The target is a cysteine-rich CPCC domain-containing protein from Methylorubrum, and the chain used here may be just one domain of it. The binder is a minibinder of 67 residues. Every structure here, and every gain, loss or neutral result, is a computational estimate, not a laboratory measurement.

Target sequence: MDTDSSRADHSCPCCRCLTLDERGRFEIGPVCFWEDDGQDDRDADIVRGGPNRGLSLTEARRNYATCGAADPIDLPHVRPPTASER

Starting design: SLKERILALVAREIERNGLRDLLDARRAGRRIVERELPKDASPAEVGDVGADLRPFVIDVLERMAAQ

Co-folded model of the target and the binder:
């Protein structure tokens, strides 16, 4: 086991919280529920149609800022970040 | 198909471990997808299985809750 951290040390590109163990591995963060397909600023406007369906990263970021989840359908399941995730 | 077999394994894992929390179940499913897909699978292939995984997991949890 990697003992550097008991928490993720990579930022989710949607919520910017430290919720990912690794970028681009389709990890699902508990704060915003974005599934990290590797998108970032360079390709944020692209809708890839995979696990995030019709959402671009740009739209997911807007949703997070306005309602607290990458996709509003996930609002019942998300949670605020912890101090260590900020 | 490979996708159908992977999703069946996901359902079995969720049911066997009694997972009820959506995030826990989705993460279990993602781990199985990663393990069962070929190591050289492209991001597009991984994304394609992932697109079906989310609604599939929700359906499994709904079926378990109805029992």
């Amino acid at each position: 086991m990697d003992t550097d951290s008991s928490r993720a040390d990579h930022s989710c590109p949607c919520c910017r919280c430290l919720t990912l163990d690794e970028r681009g591995r389709f990890e699902i963060g508990p704060v915003c529920f974005w599934e990290d397909d590797g998108q970032d600023d360079r390709d944020a406007d692209i809708v890839r149609g995979g696990p995030n369906r019709g959402l671009s990263l740009t739209e997911a970021r807007r949703n997070y800022a306005t309602c607290g989840a990458a996709d509003p359908i996930d609002l019942p399941h998300v949670r605020p970040p912890t101090a260590s995730e900020r | 198909s490979l996708k159908e077999r992977i999703l069946a394994l996901v359902a079995r894992e969720i049911e066997r471990n009694g997972l009820r929390d959506l995030l826990d179940a989705r993460r279990a499913g993602r781990r199985i997808v990663e393990r069962e897909l070929p190591k050289d699978a492209s991001p597009a292939e991984v994304g394609d299985v992932g697109a079906d995984l989310r609604p599939f997991v929700i359906d499994v949890l709904e079926r378990m809750a109805a029992q």

The starting design reaches the target with its second and third helices. On helix 2, Leu22 rests against the target's Phe33 and His77, and Leu23 sits among the target's Ile28, Pro30 and Phe33. Arg26 lies over the target's Ile28 and forms a salt bridge with its Glu35, while Arg27 hydrogen-bonds to the backbone of Ile28. Arg30 hydrogen-bonds to the backbone of the target's Arg25 and covers its Phe26 and Glu27. Glu34 pairs with that same Arg25. On helix 3, Val46 touches the target's Phe26 and Ala51 touches its Gly50. Arg54 forms a salt bridge with the target's Asp74, although it also lies close to the like-charged Arg53. The site is therefore a greasy strand surface (Phe26, Ile28, Phe33) fringed with charges of both signs.

Trial 1 makes the edit Leu22Ile on helix 2, trading one apolar side chain for another of the same size but different branching. Does the change of shape matter?

Prediction: the effect is neutral, so the starting design remains the current lead. Leu22 packs against the target's Phe33 and His77, and Ile22 does the same. The likely reason is that both side chains offer a similar greasy surface.

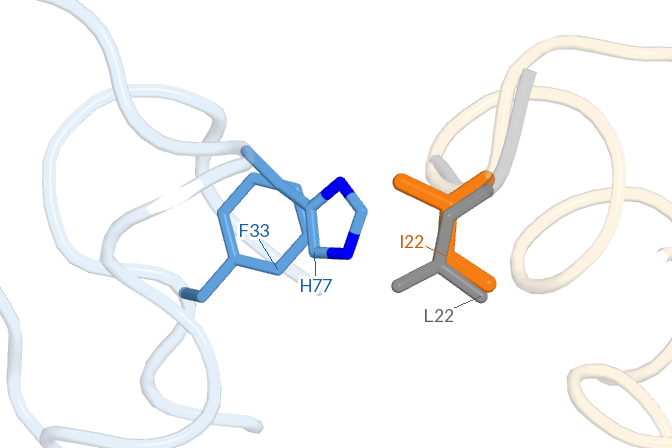
Close-up of Leu22Ile with the target's Phe33 and His77; the old side chain is gray, the new one orange and the target's residues blue. Throughout, dashed lines are the polar contacts of just the one model drawn; a bond that most other predictions lack is treated as absent in the text.

Trial 2 makes the edit Arg26His, also on helix 2. A long, positively charged side chain becomes a shorter aromatic ring. What follows?

Prediction: affinity rises by a large margin, and His26 is carried forward in the current lead. Arg26 packed on the target's Ile28 and paired with its Glu35; His26 keeps the first contact and loses the second. The whole pose shifts, however, and the binder's Arg54 now packs on Ile28, pairs with Glu35 and hydrogen-bonds to the backbone of the target's Pro51. Arg27 loses its hydrogen bond to the backbone of Ile28. The gain plausibly comes from this wider rearrangement, with Arg54 taking over the lost charge pairing, rather than from the histidine's own contacts.

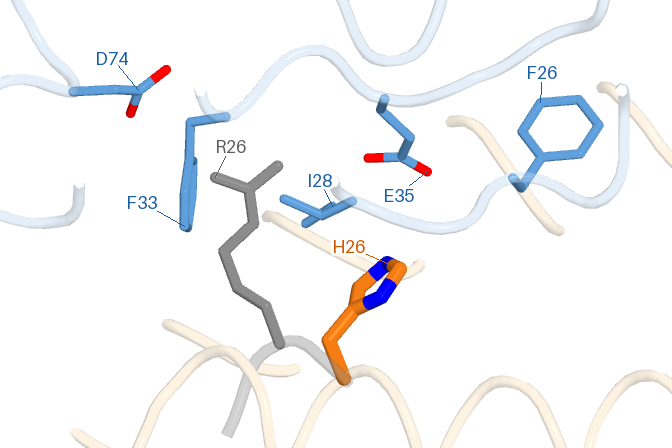
Close-up of Arg26His with the target's Phe26, Ile28, Phe33, Glu35 and Asp74.

Trial 3 makes the edit Arg30Gln, further along helix 2. Glutamine is still polar, but it is shorter and carries no charge. Can it stand in for arginine?

Prediction: binding is weaker, and Arg30 stays. Arg30 hydrogen-bonds to the backbone of the target's Arg25 and packs on Phe26 and Glu27. Gln30 hydrogen-bonds to the backbone of Phe26 instead and still packs on that ring, but it no longer covers Glu27. Arg54 gains contacts with the target's Phe33, which evidently do not compensate. Losing a positive charge beside the acidic Glu27 is a likely cause.

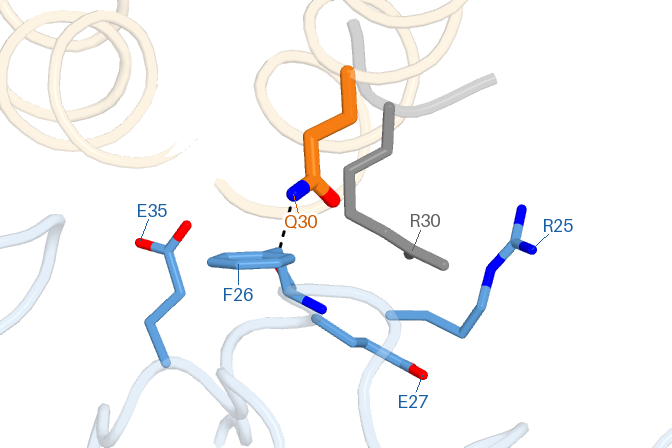
Close-up of Arg30Gln with the target's Arg25, Phe26, Glu27 and Glu35.

Trial 4 makes the edit Gly50Met on the binder's helix 3. A residue with no side chain receives a long, flexible, apolar one. Is there room for it, and a use?

Prediction: the edit is expected to enhance affinity greatly, and Met50 joins His26 in the current lead. The binder's Gly50 only grazes the target's Phe26, Glu35 and Pro51. Met50 packs firmly on Phe26 and Pro51, at the price of Arg54's hydrogen bond to the backbone of Pro51. The inference is simple: an apolar side chain now covers apolar target surface that glycine left open.

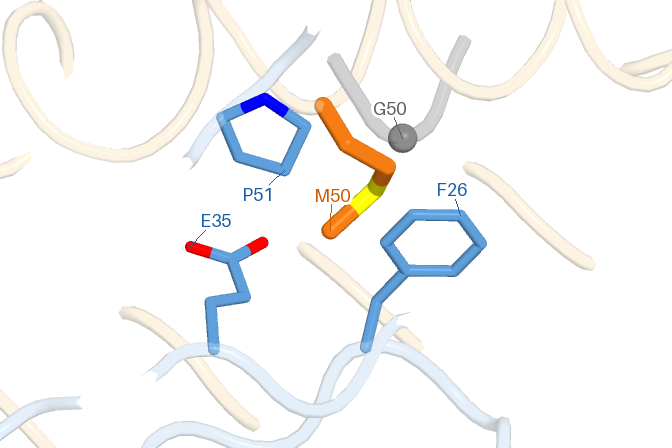
Close-up of Gly50Met with the target's Phe26, Glu35 and Pro51.

Trial 5 makes the edit Arg27Asn on helix 2, replacing a long charged side chain with a short polar one. In the current lead, does position 27 still count?

Prediction: the edit is expected to reduce affinity, so Arg27 is kept. That is not obvious from the contacts. Arg27 has no lasting contact with the target in this pose, Asn27 brushes Glu27, and the neighboring Arg30 even gains a salt bridge with that glutamate. The contacts leave the loss unexplained.

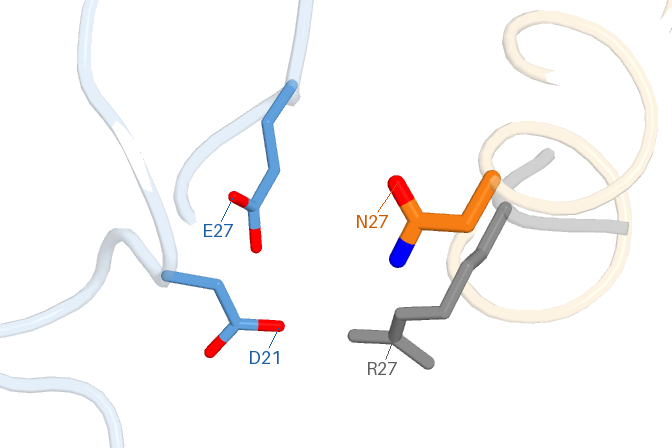
Close-up of Arg27Asn with the target's Asp21 and Glu27.

Trial 6 makes the edit Glu34Phe, near the end of helix 2. An acidic side chain gives way to a large aromatic one. How does the target's edge receive it?

Prediction: the edit is expected to diminish binding severely, and Glu34 stays. Glu34 forms a salt bridge with the target's Arg25. With Phe34, the modelled complex is too uncertain for any contact to be read from it. A bulky, greasy ring may simply suit this charged edge poorly, but that remains a guess.

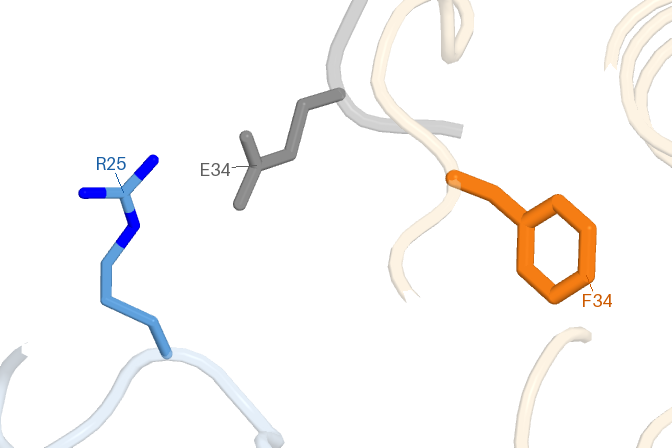
Close-up of Glu34Phe, the variant laid onto the earlier design's pose, with the target's Arg25.

Trial 7 makes the edit Glu34Ala at the same position. This removes the charge and adds almost nothing in its place. How much is that charge worth?

Prediction: affinity is essentially unchanged, and the current lead keeps Glu34. The salt bridge with the target's Arg25 disappears and Ala34 makes no lasting contact of its own. The salt bridge therefore seems to contribute little overall, perhaps because pairing charges at an exposed edge also means stripping water from them.

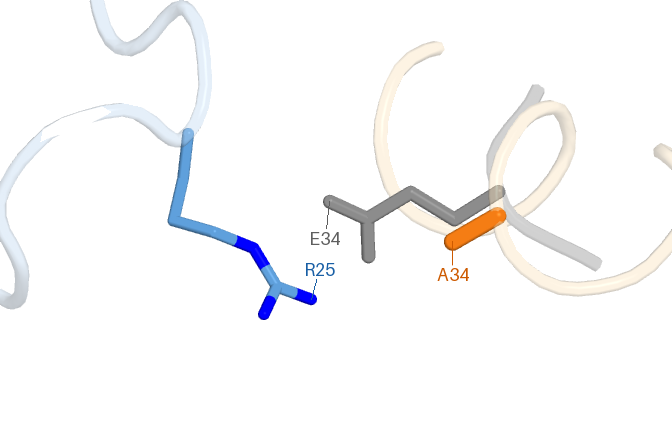
Close-up of Glu34Ala with the target's Arg25.

Trial 8 makes the edit Arg30Met, returning to the middle of helix 2. Methionine is also long and flexible, but it is apolar. Is length enough?

Prediction: binding is much weaker, and Arg30 is retained. Met30 still packs on the target's Phe26 and Glu27, as Arg30 does, but the hydrogen bond to the backbone of Arg25 is gone. Since the packing survives, the loss probably reflects the missing charge and polarity. Gln30, which is polar but uncharged, also fell short, though less severely.

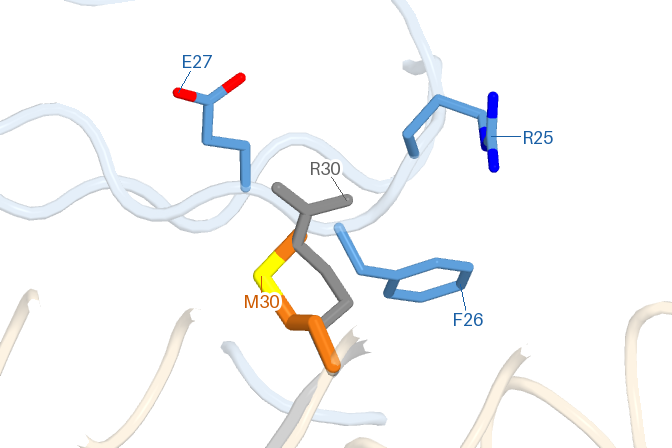
Close-up of Arg30Met with the target's Arg25, Phe26 and Glu27.

Trial 9 makes the edit Glu34Arg, reversing the charge at a position next to a target arginine. Does the reversal hurt?

Prediction: the effect is neutral, and Glu34 remains in the current lead. The pairing with the target's Arg25 is replaced by a salt bridge with its Glu22. Arg34 also packs on Arg25 despite their like charges, and Arg30 loses its packing on Phe26. A new attraction offsetting a new repulsion would account for the even result.

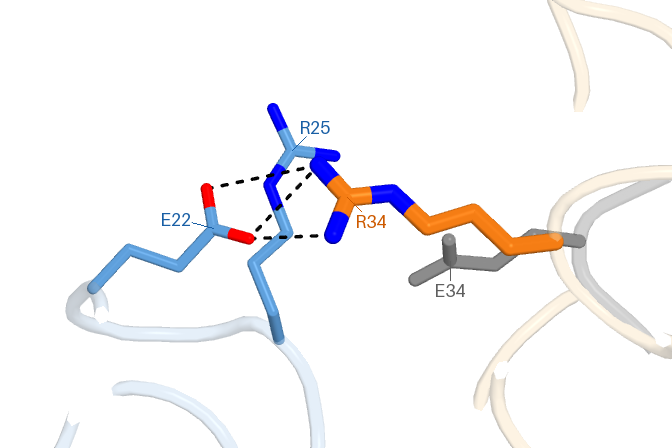
Close-up of Glu34Arg with the target's Glu22 and Arg25.

Trial 10 makes the edit Leu23Asp on helix 2, placing a short acidic side chain where a greasy one faces the strands. What does the target make of it?

Prediction: affinity falls steeply, so Leu23 stays. Leu23 packs on the target's Ile28, Pro30 and Phe33; Asp23 keeps none of these contacts. Leu22 also loses its hold on His77, while Arg54 regains a hydrogen bond to the backbone of Pro51. A charged group set against apolar surface, where it has little to replace its water, is the likely culprit.

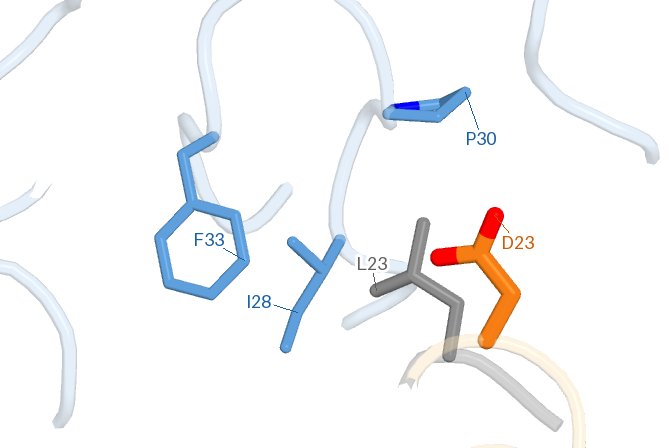
Close-up of Leu23Asp with the target's Ile28, Pro30 and Phe33.

Trial 11 makes the edit Ala51Glu on helix 3, where the binder faces a glycine-containing loop of the target. Can this small residue become a longer, acidic one?

Prediction: the effect is negative, and Ala51 is kept. Glu51 still packs on the target's Gly50, as Ala51 does, and Arg54 even gains a hydrogen bond to the backbone of Pro51. Nothing in these contacts accounts for the loss.

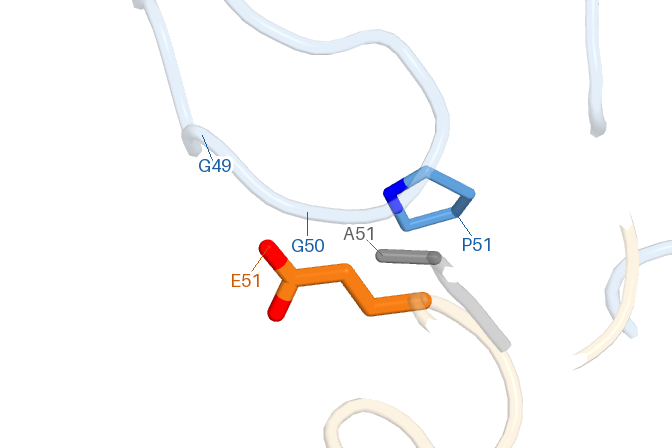
Close-up of Ala51Glu with the target's Gly49, Gly50 and Pro51.

Trial 12 makes the edit Ala51Asp, with the same charge as glutamate on a shorter side chain. Does one carbon fewer make a difference?

Prediction: binding holds level with the current lead, which is left as it was. Asp51 only skims the target's Gly50 and Pro51, where Ala51 packs on Gly50. Because the acidic charge is tolerated here, charge alone is unlikely to explain the weaker result with Glu51; its greater length may matter.

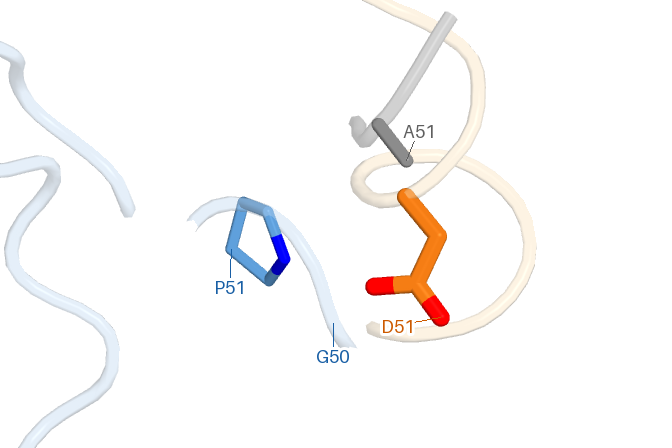
Close-up of Ala51Asp with the target's Gly50 and Pro51.

Trial 13 makes the edit Val46Leu near the start of helix 3, giving a greasy residue slightly more bulk. Does more apolar surface help?

Prediction: binding is weaker, and Val46 stays. Both side chains pack on the target's Phe26, so the list of contacts shows no difference. The extra size may fit less well in this spot, but the contacts cannot confirm it.

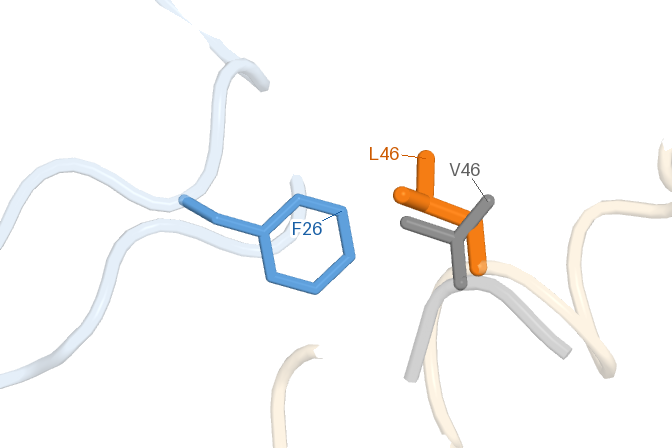
Close-up of Val46Leu with the target's Phe26.

Trial 14 makes the edit Ala51Gly, stripping position 51 of its side chain altogether. Is the methyl group needed?

Prediction: affinity neither rises nor falls appreciably, and Ala51 remains. Packing on the target's Gly50 fades to a light touch on Gly50 and Pro51. A methyl group is small, so its contribution is probably small too.

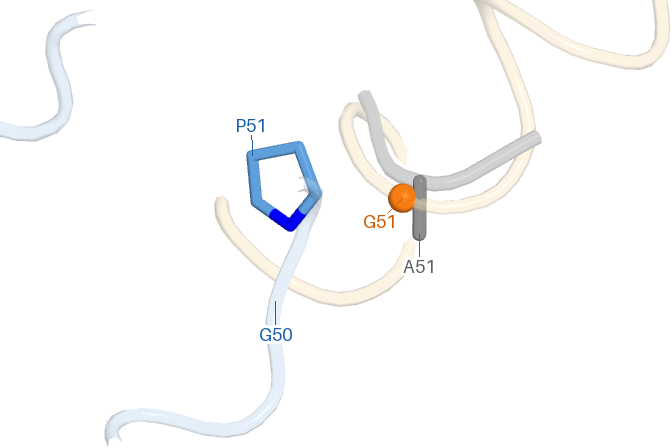
Close-up of Ala51Gly with the target's Gly50 and Pro51.

Trial 15 makes the edit Arg27Tyr on helix 2, putting an aromatic ring where asparagine was tried earlier. Does it find a partner?

Prediction: no real change is expected, and Arg27 is kept. Neither Arg27 nor Tyr27 holds a lasting contact with the target, which agrees with the level result. It also suggests that losing the positive charge is not, by itself, what weakened the Asn27 variant.

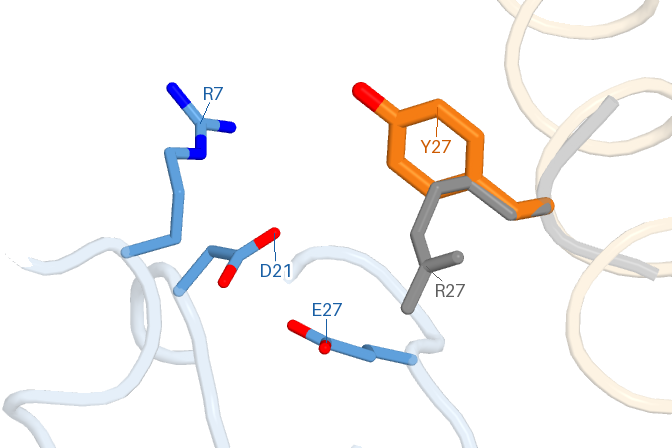
Close-up of Arg27Tyr with the target's Arg7, Asp21 and Glu27.

Trial 16 makes the edit Gly47Leu on helix 3, one turn before Met50. Another glycine gains an apolar side chain. What does it reach?

Prediction: the edit is expected to boost binding plainly, and Leu47 joins His26 and Met50 in the current lead. The binder's Gly47 merely brushes the target's Gly50 and Pro51. Leu47 packs on Phe26, Arg48 and Gly50. As with Met50, the probable reason is that new apolar bulk covers surface that glycine left bare.

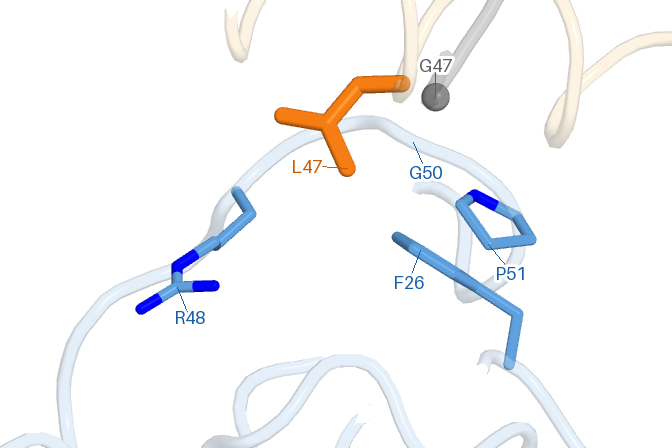
Close-up of Gly47Leu with the target's Phe26, Arg48, Gly50 and Pro51.

Trial 17 makes the edit Leu47Ile, keeping the size and greasiness but moving the branch. Does the shape matter here?

Prediction: the two are about equal, so Leu47 stays. Ile47 keeps the packing on the target's Phe26 but loses that on Arg48 and Gly50. The contact with Phe26 may therefore be the one that counts most.

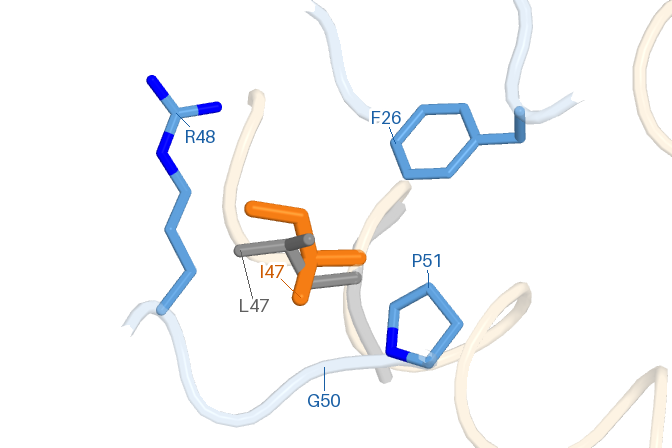
Close-up of Leu47Ile with the target's Phe26, Arg48, Gly50 and Pro51.

The overall best is the starting design with three edits, Arg26His, Gly50Met and Gly47Leu, and its predicted binding is far stronger than that of the start.

Final design: SLKERILALVAREIERNGLRDLLDAHRAGRRIVERELPKDASPAEVLDVMADLRPFVIDVLERMAAQ

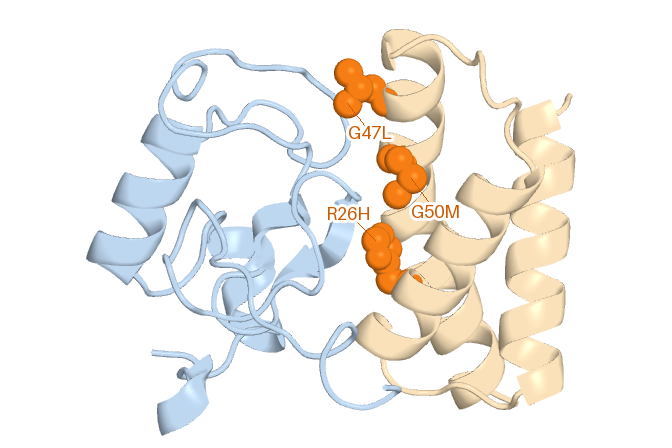
The whole final complex, with the target in pale blue, the binder in pale orange and the side chains that differ from the start as orange spheres.

What the predictions favor for this target is a greasy core with a few well-placed charges. Phe26 is its center: Val46, Leu47 and Met50 on helix 3 all pack on it, as does Arg30 on helix 2. Positions 47 and 50 want apolar side chains in place of glycine, and at 47 either leucine or isoleucine serves. Position 46 favors valine over the larger leucine, so more bulk is not always better.

On helix 2, position 22 accepts leucine or isoleucine against Phe33 and His77. Position 23 should stay apolar, since aspartate there is predicted to be very costly. Position 30 calls for arginine: neither a neutral polar side chain nor an apolar one replaces it. Histidine is favored at 26, though its benefit came with a shift of the whole pose and may not carry over to another one. Arg54, never varied here, pairs with Asp74 in the final model.

Other positions are more forgiving. Position 34 tolerates glutamate, alanine or arginine but not phenylalanine, so its salt bridge appears optional. Position 51 accepts alanine, glycine or aspartate, while glutamate is disfavored. Position 27 takes arginine or tyrosine, but asparagine is predicted to weaken binding for reasons the contacts do not show. The broad cautions are to avoid charge against the apolar strands, to avoid losing the arginine at 30, and not to count on a visible salt bridge being worth much.